# Binder design against hydrogenase maturation protease

The target was hydrogenase maturation protease: MRVLIAGFGNRYMGDDGFGPHVIEALEALRRGEEMCRDMRPKLNMQELQEKEAKRQQLEALRSVELRDAGLSGITLAVELGEYDFAIFLDAVMRGGREGTLYTVEISAEDVPRIDDEMFSLSIHETRVEHVLMFAKAIGTLPSNVFFIGCEPSEIKLSDVPSEPVREAICHAVEIVLEKLQNVFSHAGFQP

The starting minibinder was: MNREERREFLRRLLKTAFSEGTKFAVALIARKLEEAGYKNALRIAAKFEDLLEAGEAEEALEYLKENLSEETYERAKRIFERFYGQ

In silico complex, binder last:
């Protein structure tokens, strides 16, 4: 099982940096650094279960590719042929409250096919939707892709996301780790 | 077409010094050959890639013309012209 986790967006444009910051937080966690501390109280039995789950999550995290994709998506579409599963992270305006996380399982069957008019699409500054369509066109799109979107508060020149988005980054890290645990558990039990 | 054979083809393609557009064009042409029913699609695409790496773009297109139906060749040519060097 080969897994890619890619964060899209401009790290220097405030909340448009959601994806890259999640990647940075995951990279830090993989190095043994805690950027997002769990503040919830724990009982002794819950603590033991949490230790085992965290160990499994860290083990899974060491086996995946973490990518700050920025806005450069066409080579990523070709590269997707190396992976069985992908998690994509991006800022997305859906009209929800600032910092709201959206999660979507995207089936390759539901990604639109591109016809000859795809020639009008830019190949140098592509976002998640376009990467998916290009990958489908060349046959590299995994059967399923997991998308994590975050509602931005402010998109402006800044290398620090807004407070709601900073909190969302930490929640997104947890969602990624839980998803990885599920994906690797199912791979281990399927004949 | 074997999924492992596609992965090996794409892995080789990613290691080339081609531009992003050229890598996409080669990958898209390979996929279109598969969709058109060419059982040797990856072998044709690999030879096309080899000719491009050698700097022989005209020879690469002539190779496609000699090995593909007119309709499939014209589609491959349009893909190449759109993305090559981009």
């Amino acid at each position: 099982m080969r897994v890619l986790i890619a964060g899209f967006g401009n790290r220097y444009m405030g909340d448009d940096g959601f994806g890259p910051h999640v990647i940075e937080a995951l990279e830090a966690l993989r190095r043994g650094e805690e950027m997002c501390r769990d503040m919830r109280p724990k009982l002794n039995m819950q603590e033991l279960q949490e230790k085992e789950a965290k160990r499994q999550q860290l083990e899974a995290l060491r086996s995946v590719e973490l990518r700050d994709a920025g806005l450069s998506g066409i080579t990523l579409a070709v590269e997707l042929g190396e992976y069985d599963f992908a998690i994509f992270l991006d800022a997305v305006m859906r009209g929800g409250r600032e910092g709201t996380l959206y999660t979507v399982e995207i089936s390759a069957e539901d990604v639109p096919r591109i016809d000859d008019e795809m020639f009008s699409l830019s190949i140098h500054e592509t976002r998640v939707e376009h990467v998916l369509m290009f990958a489908k066109a060349i046959g590299t799109l995994p059967s399923n892709v997991f998308f994590i979107g975050c509602e931005p508060s402010e998109i402006k020149l800044s290398d620090v996301p807004s407070e709601p988005v900073r909190e969302a980054i930490c929640h997104a890290v947890e969602i990624v780790l839980e998803k990885l645990q599920n994906v690797f558990s199912h791979a281990g039990f399927q004949p | 077409m074997n999924r492992e054979e596609r992965r090996e083809f794409l892995r080789r393609l990613l290691k080339t010094a081609f531009s992003e557009g050229t890598k996409f064009a080669v990958a898209l042409i390979a996929r279109k050959l598969e969709e058109a029913g060419y059982k040797n699609a990856l072998r044709i695409a690999a030879k096309f890639e080899d000719l491009l790496e050698a700097g022989e773009a005209e020879e690469a297109l002539e190779y496609l013309k000699e090995n593909l139906s007119e309709e499939t060749y014209e589609r491959a040519k349009r893909i190449f012209e759109r993305f090559y060097g981009q």

Every structure and binding outcome here is a model's prediction, and none was measured in an experiment.

## Contacts along helices 1, 2 and 5

The first candidate was Glu20→Asp/Arg78→Met. The binder's Glu20 had rested against target Ile74, and its Arg78 had formed a salt bridge with target Asp116. Predicted affinity fell sharply, and no reliable pose emerged. Aspartate has less reach than glutamate, and methionine cannot pair with a charge, so either mutation could have been responsible.

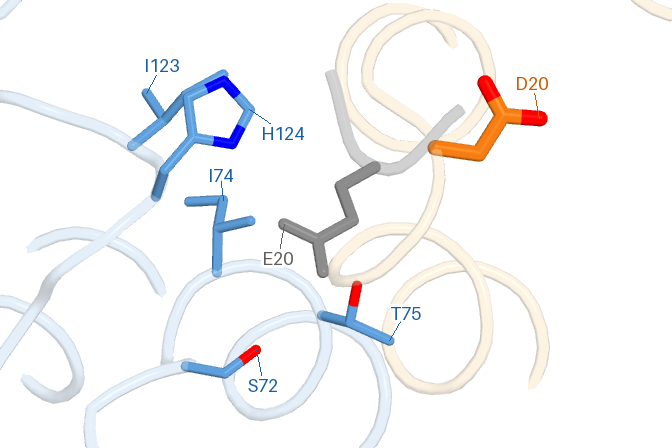
Glu20→Asp overlaid on the parent's pose near target Ser72, Ile74 and Thr75, with the old side chain gray, the new one orange and target residues blue. Each close-up shows one of several predicted models, with close polar atoms joined by dashes; the text follows the consensus of the predictions, so the two can differ.

In Leu14→Met/Arg82→Phe, binder Leu14 had touched target Val78 and Glu79, while binder Arg82 had lain against target Phe119 and hydrogen-bonded to the backbone of Phe119 and Leu121. Computed binding went down. Met14 added target Thr75 to its contacts, and Phe82 still touched Phe119 but, having no side-chain donor, lost the hydrogen bonds. That loss may have outweighed the extra packing.

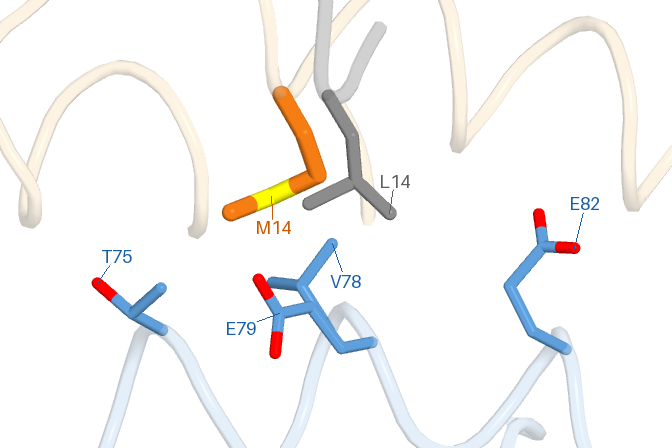
Leu14→Met beside target Thr75, Val78, Glu79 and Glu82.

Glu20→Asn/Lys23→Phe replaced the glutamate next to target Ile74 and a lysine that only grazed target Val78. This candidate was predicted to bind far worse and could not be placed with confidence. A shortened residue 20, a bulky ring at 23, or both may have spoiled the fit.

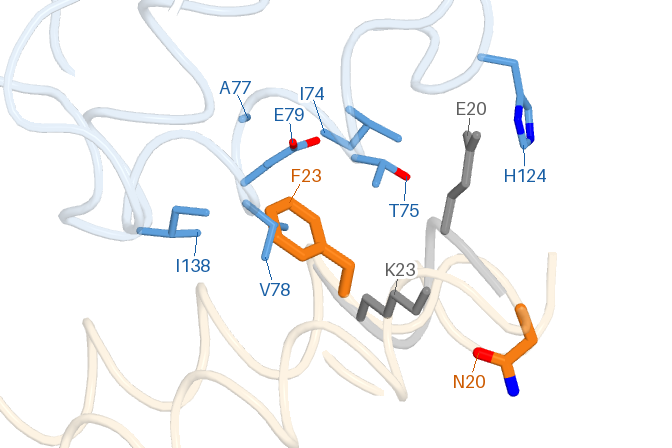
Glu20→Asn/Lys23→Phe overlaid on the parent's pose, with target residues including Ile74, Thr75 and Val78.

Next came Phe24→Tyr/Arg78→Tyr. Binder Phe24 had sat among target Ile74, Phe134 and Ile138, and Arg78 had paired with target Asp116. Computed binding dropped steeply, leaving no trustworthy pose. Burying a hydroxyl among hydrophobic side chains is often costly, although losing the salt bridge was an equally plausible cause.

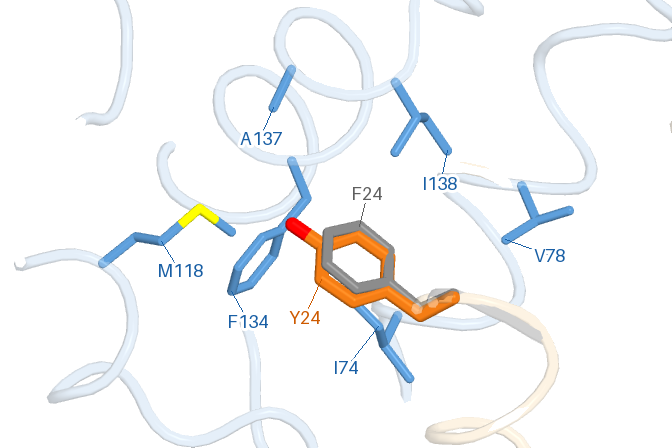
Phe24→Tyr overlaid on the parent's pose among target Ile74, Phe134 and Ile138.

Phe24→Met/Phe83→Arg exchanged the ring in that same hydrophobic patch and another that had contacted target Phe119 and Ile123. Predicted affinity fell a long way, and the binder's placement was uncertain. Flexible methionine may not have reproduced the ring's flat surface, and arginine brought charge toward nonpolar partners.

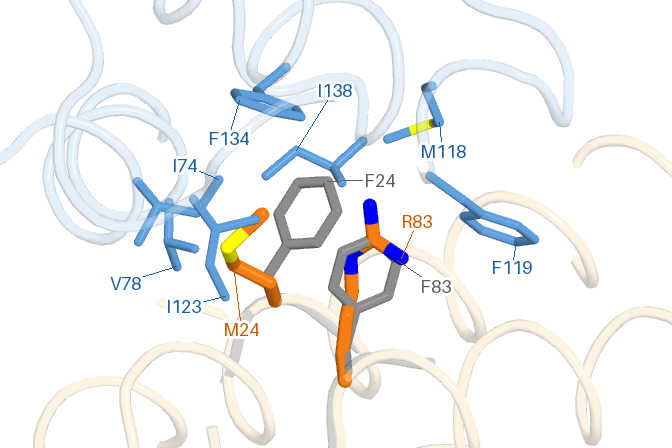
Phe24→Met/Phe83→Arg overlaid on the parent's pose near target Ile74, Phe119, Ile123 and Phe134.

## Polar contacts and the hydrophobic patches

Arg11→Tyr/Arg82→Lys altered two binder arginines. Arg11 had packed and formed a salt bridge with target Glu82, though it also lay near the like-charged target Arg2; Arg82 had bonded to the backbone of target Phe119 and Leu121. The candidate was predicted to bind worse. Tyr11 hardly reached Glu82, and Lys82 kept the packing on Phe119 without the hydrogen bonds. Positive charge alone apparently could not reproduce the contacts of arginine's broad guanidinium group.

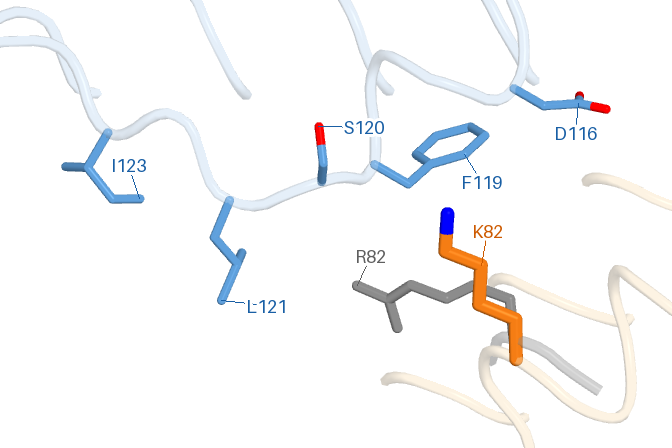
Arg82→Lys beside target Asp116, Phe119, Ser120 and Leu121.

Phe24→Trp/Arg82→Leu changed the ring facing target Ile74, Phe134 and Ile138, along with the arginine bonded to the target backbone. Computed binding went down heavily, with no dependable pose. Tryptophan may have been too large for the patch, and leucine's side chain offered no hydrogen bonds.

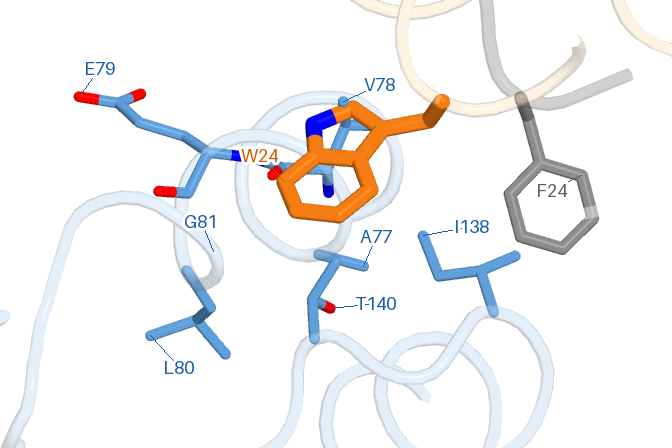
Phe24→Trp overlaid on the parent's pose near target Val78, Gly81 and Ile138.

The following candidate carried Arg6→Asp/Phe83→Met. Binder Arg6 had hydrogen-bonded to the backbone of target Ile138 and touched Gly139, while Phe83 had covered target Phe119 and Ile123. Predicted affinity fell greatly, and the complex could not be modelled reliably. Aspartate was probably too short to replace the backbone bond and lacked a donor, but the missing ring may also have mattered.

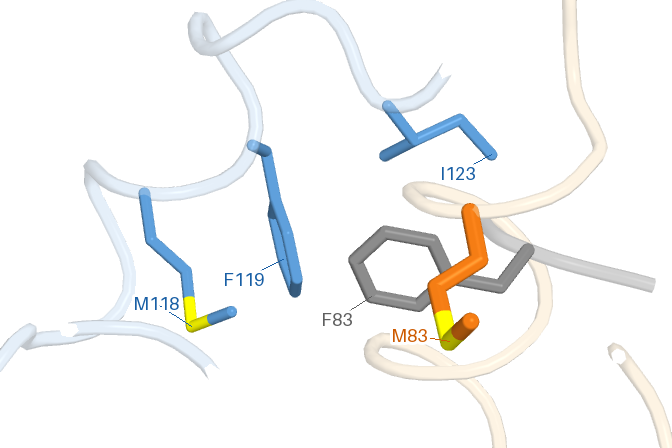
Phe83→Met overlaid on the parent's pose near target Met118, Phe119 and Ile123.

Glu20→Asp/Phe83→Asn revisited the binder residues lying against target Ile74 and against target Phe119 and Ile123. It was predicted to bind much worse and yielded no convincing pose. Both replacements were small and polar, which likely left less surface for these hydrophobic partners.

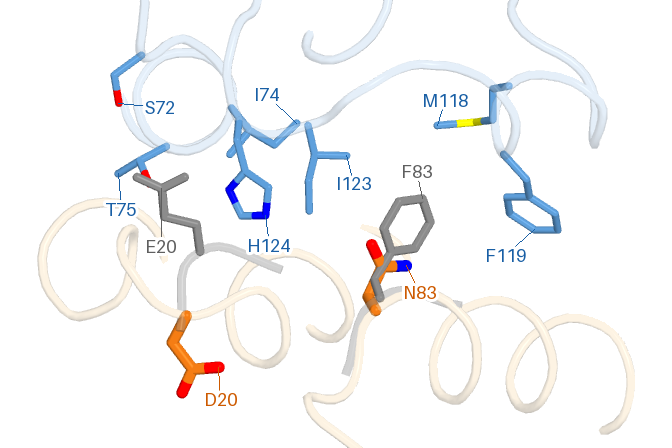
Glu20→Asp/Phe83→Asn overlaid on the parent's pose near target Ile74, Phe119 and Ile123.

Arg11→Pro/Glu20→Asn replaced the salt-bridge partner of target Glu82 and the neighbor of target Ile74. Computed binding went far down, and the model settled on no firm arrangement. Proline lacks the backbone NH that a helix needs, so it may have distorted helix 1, on top of any cost from shortening residue 20.

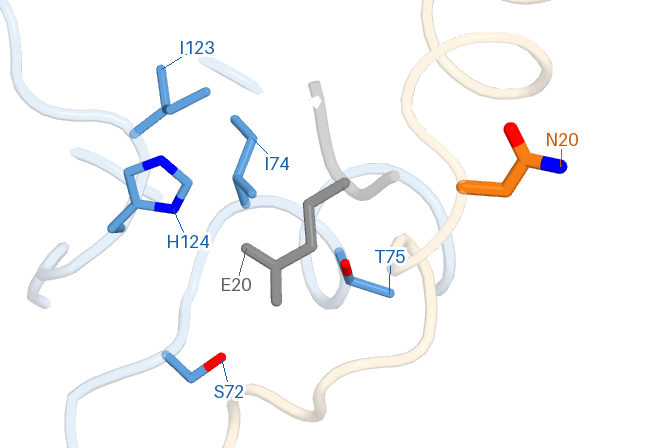
Glu20→Asn overlaid on the parent's pose near target Ser72, Ile74 and Thr75.

## Helix 3, away from the target

Arg43→Glu/Ala46→Ser changed two binder residues that had no stable contact with the target. Predicted affinity rose, and this candidate became the parent. Neither new residue engaged the target, although binder Leu28 now touched target Met118. The contacts did not really explain the gain; an indirect effect on the binder's charge or fold was possible.

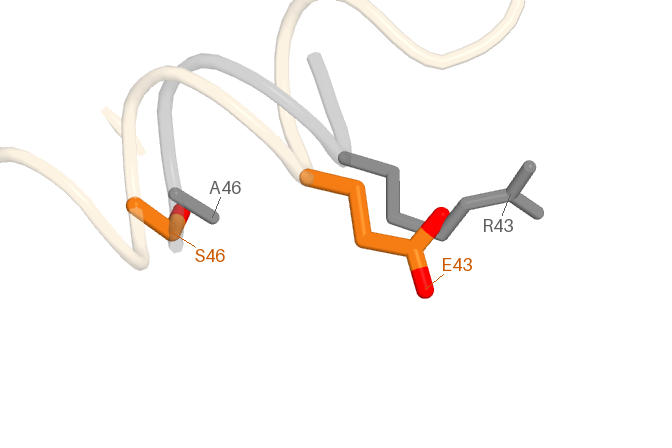
Arg43→Glu/Ala46→Ser, with no target residue near enough to be drawn.

## The surface around target Val78 and Ile138

In Arg6→Tyr/Lys23→Ile, the old arginine had bonded to the backbone of target Ile138 and touched Gly139, and the old lysine had just brushed target Val78. Computed binding went up, so both mutations passed into a new parent. Tyr6 kept the backbone bond without the Gly139 contact, and Ile23 packed against Val78, as did binder Leu10. Binder Glu20 gained a hydrogen bond to target Ser72, and binder Arg31 gained one to the Ile138 backbone.

Meanwhile, binder Arg7 lost its salt bridge with target Asp84, Leu28 left target Met118, and Arg31 left target Gly139. Better hydrophobic cover of Val78 was a plausible source of the gain, though neither mutation was tried alone.

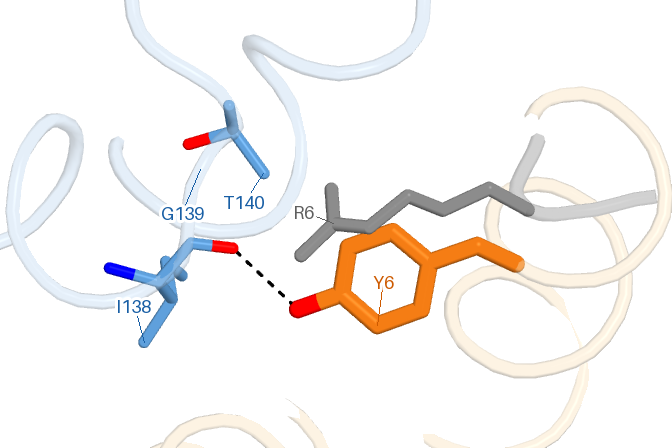
Arg6→Tyr beside target Ile138, Gly139 and Thr140.

Asn2→Asp/Leu28→Tyr combined a binder loop position without lasting target contacts and a leucine that had touched target Phe119, Ala137 and Ile138. Predicted affinity stayed about level, and the parent was retained. Asp2 remained uninvolved, while Tyr28 kept Ala137 and Ile138, traded Phe119 for Asp116, and hydrogen-bonded to the backbone of target Ile114. Some packing was gained elsewhere, but binder Glu20 lost its contacts with target Ser72 and Thr75, so gains and losses may have cancelled.

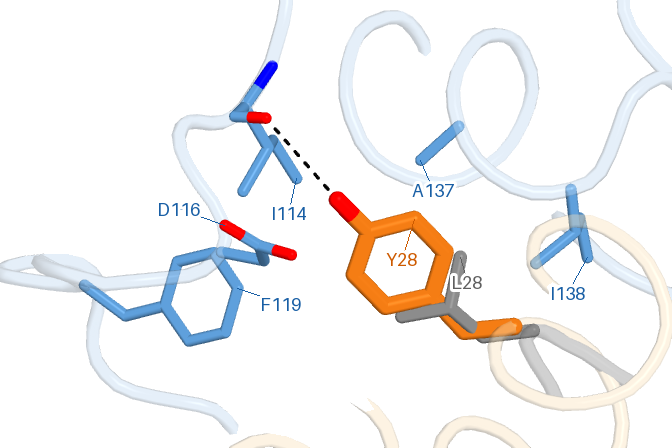
Leu28→Tyr among target Ile114, Asp116, Phe119, Ala137 and Ile138.

Ile23→Val/Arg31→Gln changed the binder residue packed on target Val78 and one that both touched target Ile138 and bonded to its backbone. The candidate was predicted to bind worse. Both replacements kept those contacts, and binder Glu20 even added a hydrogen bond to target Thr75. The contacts offered no explanation, though the smaller side chains may have buried less surface.

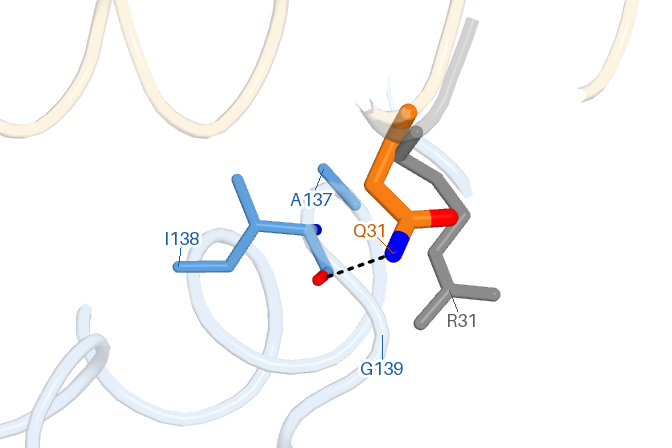
Arg31→Gln beside target Ala137, Ile138 and Gly139.

With Tyr6→Val/Leu10→Val, the residues replaced were the tyrosine bonded to the backbone of target Ile138 and the leucine against target Val78. Predicted affinity plunged, and no pose was credible. Valine's side chain cannot hydrogen-bond, reaches less far and suits helices poorly, all possible contributors.

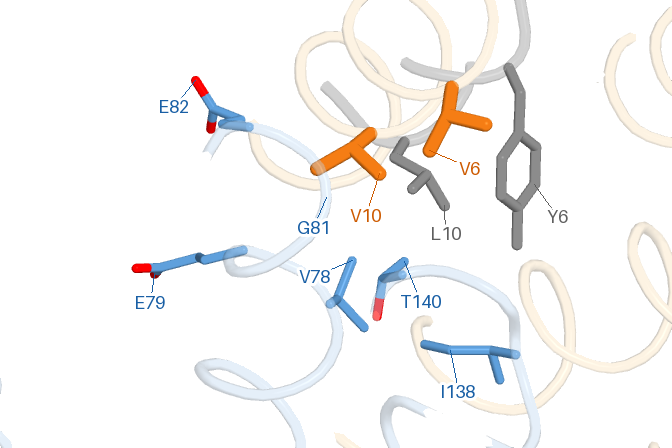
Tyr6→Val/Leu10→Val near target Val78, Gly81, Glu82 and Ile138.

Leu14→Tyr/Glu20→Ser came next. Binder Leu14 had contacted target Val78 and Glu79, while Glu20 had bonded to target Ser72 and packed along Ile74 and Thr75. Computed binding went down markedly. Tyr14 touched Thr75 and hydrogen-bonded to Glu79 but left Val78, and Ser20 kept only Ile74. Binder Arg31 also lost its bond to the target Ile138 backbone. One new hydrogen bond apparently could not offset these losses, and the result again suggested that position 20 needed glutamate's length.

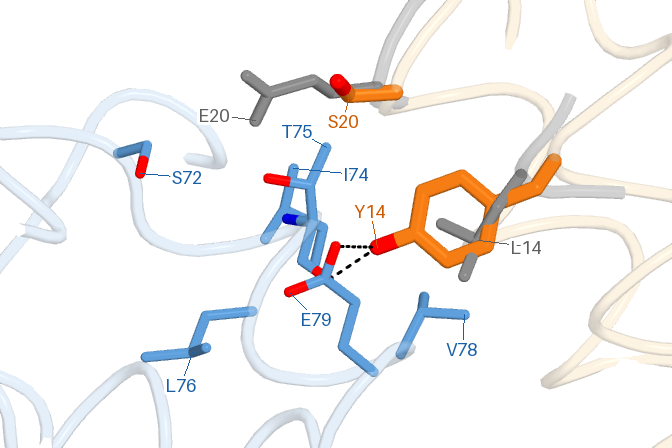
Leu14→Tyr/Glu20→Ser beside target Ser72, Ile74, Thr75, Val78 and Glu79.

## Helix 5 and target Phe119

Ile79→Leu/Phe83→Met changed two binder residues that had both rested on target Phe119. The candidate was predicted to bind far worse. Both new residues still touched Phe119, and Met83 also reached target Ile123. Binder Phe24 gained contact with Phe119 and binder Arg75 paired with target Asp116, whereas binder Ile23 lost target Val78. That loss or the missing ring may have mattered, but the contacts did not account well for so large a fall.

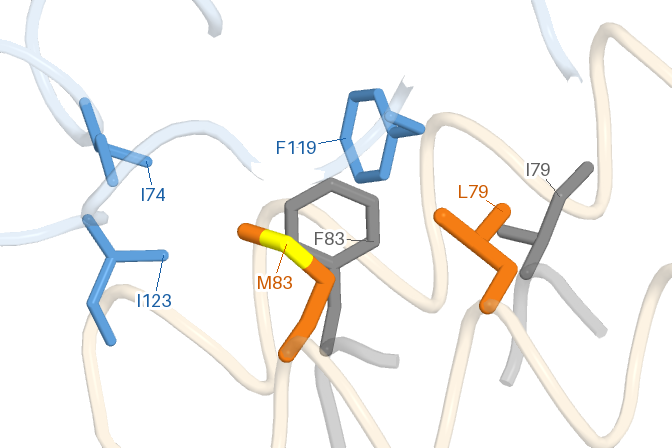
Ile79→Leu/Phe83→Met near target Ile74, Phe119 and Ile123.

## The interface as a whole

The best design carried Arg6→Tyr/Lys23→Ile/Arg43→Glu/Ala46→Ser. It had a confidently modelled interface and was predicted to bind far better than the start.

Its sequence was: MNREEYREFLRRLLKTAFSEGTIFAVALIARKLEEAGYKNALEIASKFEDLLEAGEAEEALEYLKENLSEETYERAKRIFERFYGQ

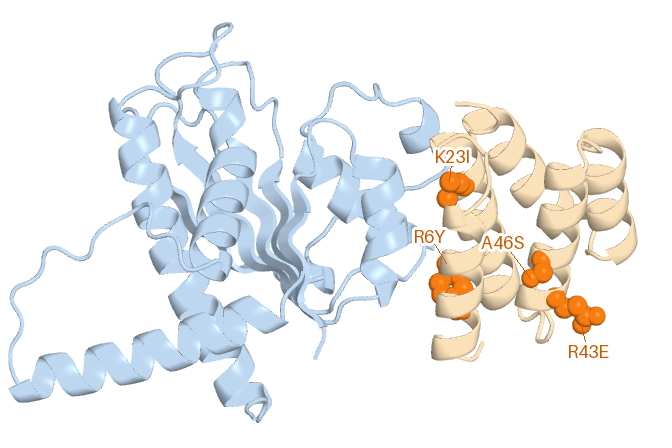
The final complex, with the target pale blue, the binder pale orange and side chains that differ from the start as orange spheres.

The predictions favored hydrophobic cover of three target areas: binder Leu10, Leu14 and Ile23 around Val78; binder Phe24, Ala27 and Leu28 on the patch formed by Ile74, Phe134, Ala137 and Ile138; and binder Ile79 and Phe83 on Phe119. Position 28 appeared to tolerate tyrosine.

Around these areas, they favored polar side chains with long reach. Binder Glu20 bonded to target Ser72, and binder Arg11 and Arg78 paired with target Glu82 and Asp116, respectively. The target's backbone provided further anchors: Ile138 for binder Tyr6 and Arg31, Gly81 for binder Arg7, and Phe119 for binder Arg82.

The predictions argued against shortening binder residue 20, replacing Phe24 or Phe83, giving up the arginines at 11, 78 or 82, and putting proline or valine in helix 1. Since every candidate changed two residues at once, these preferences remained inferences about any single position.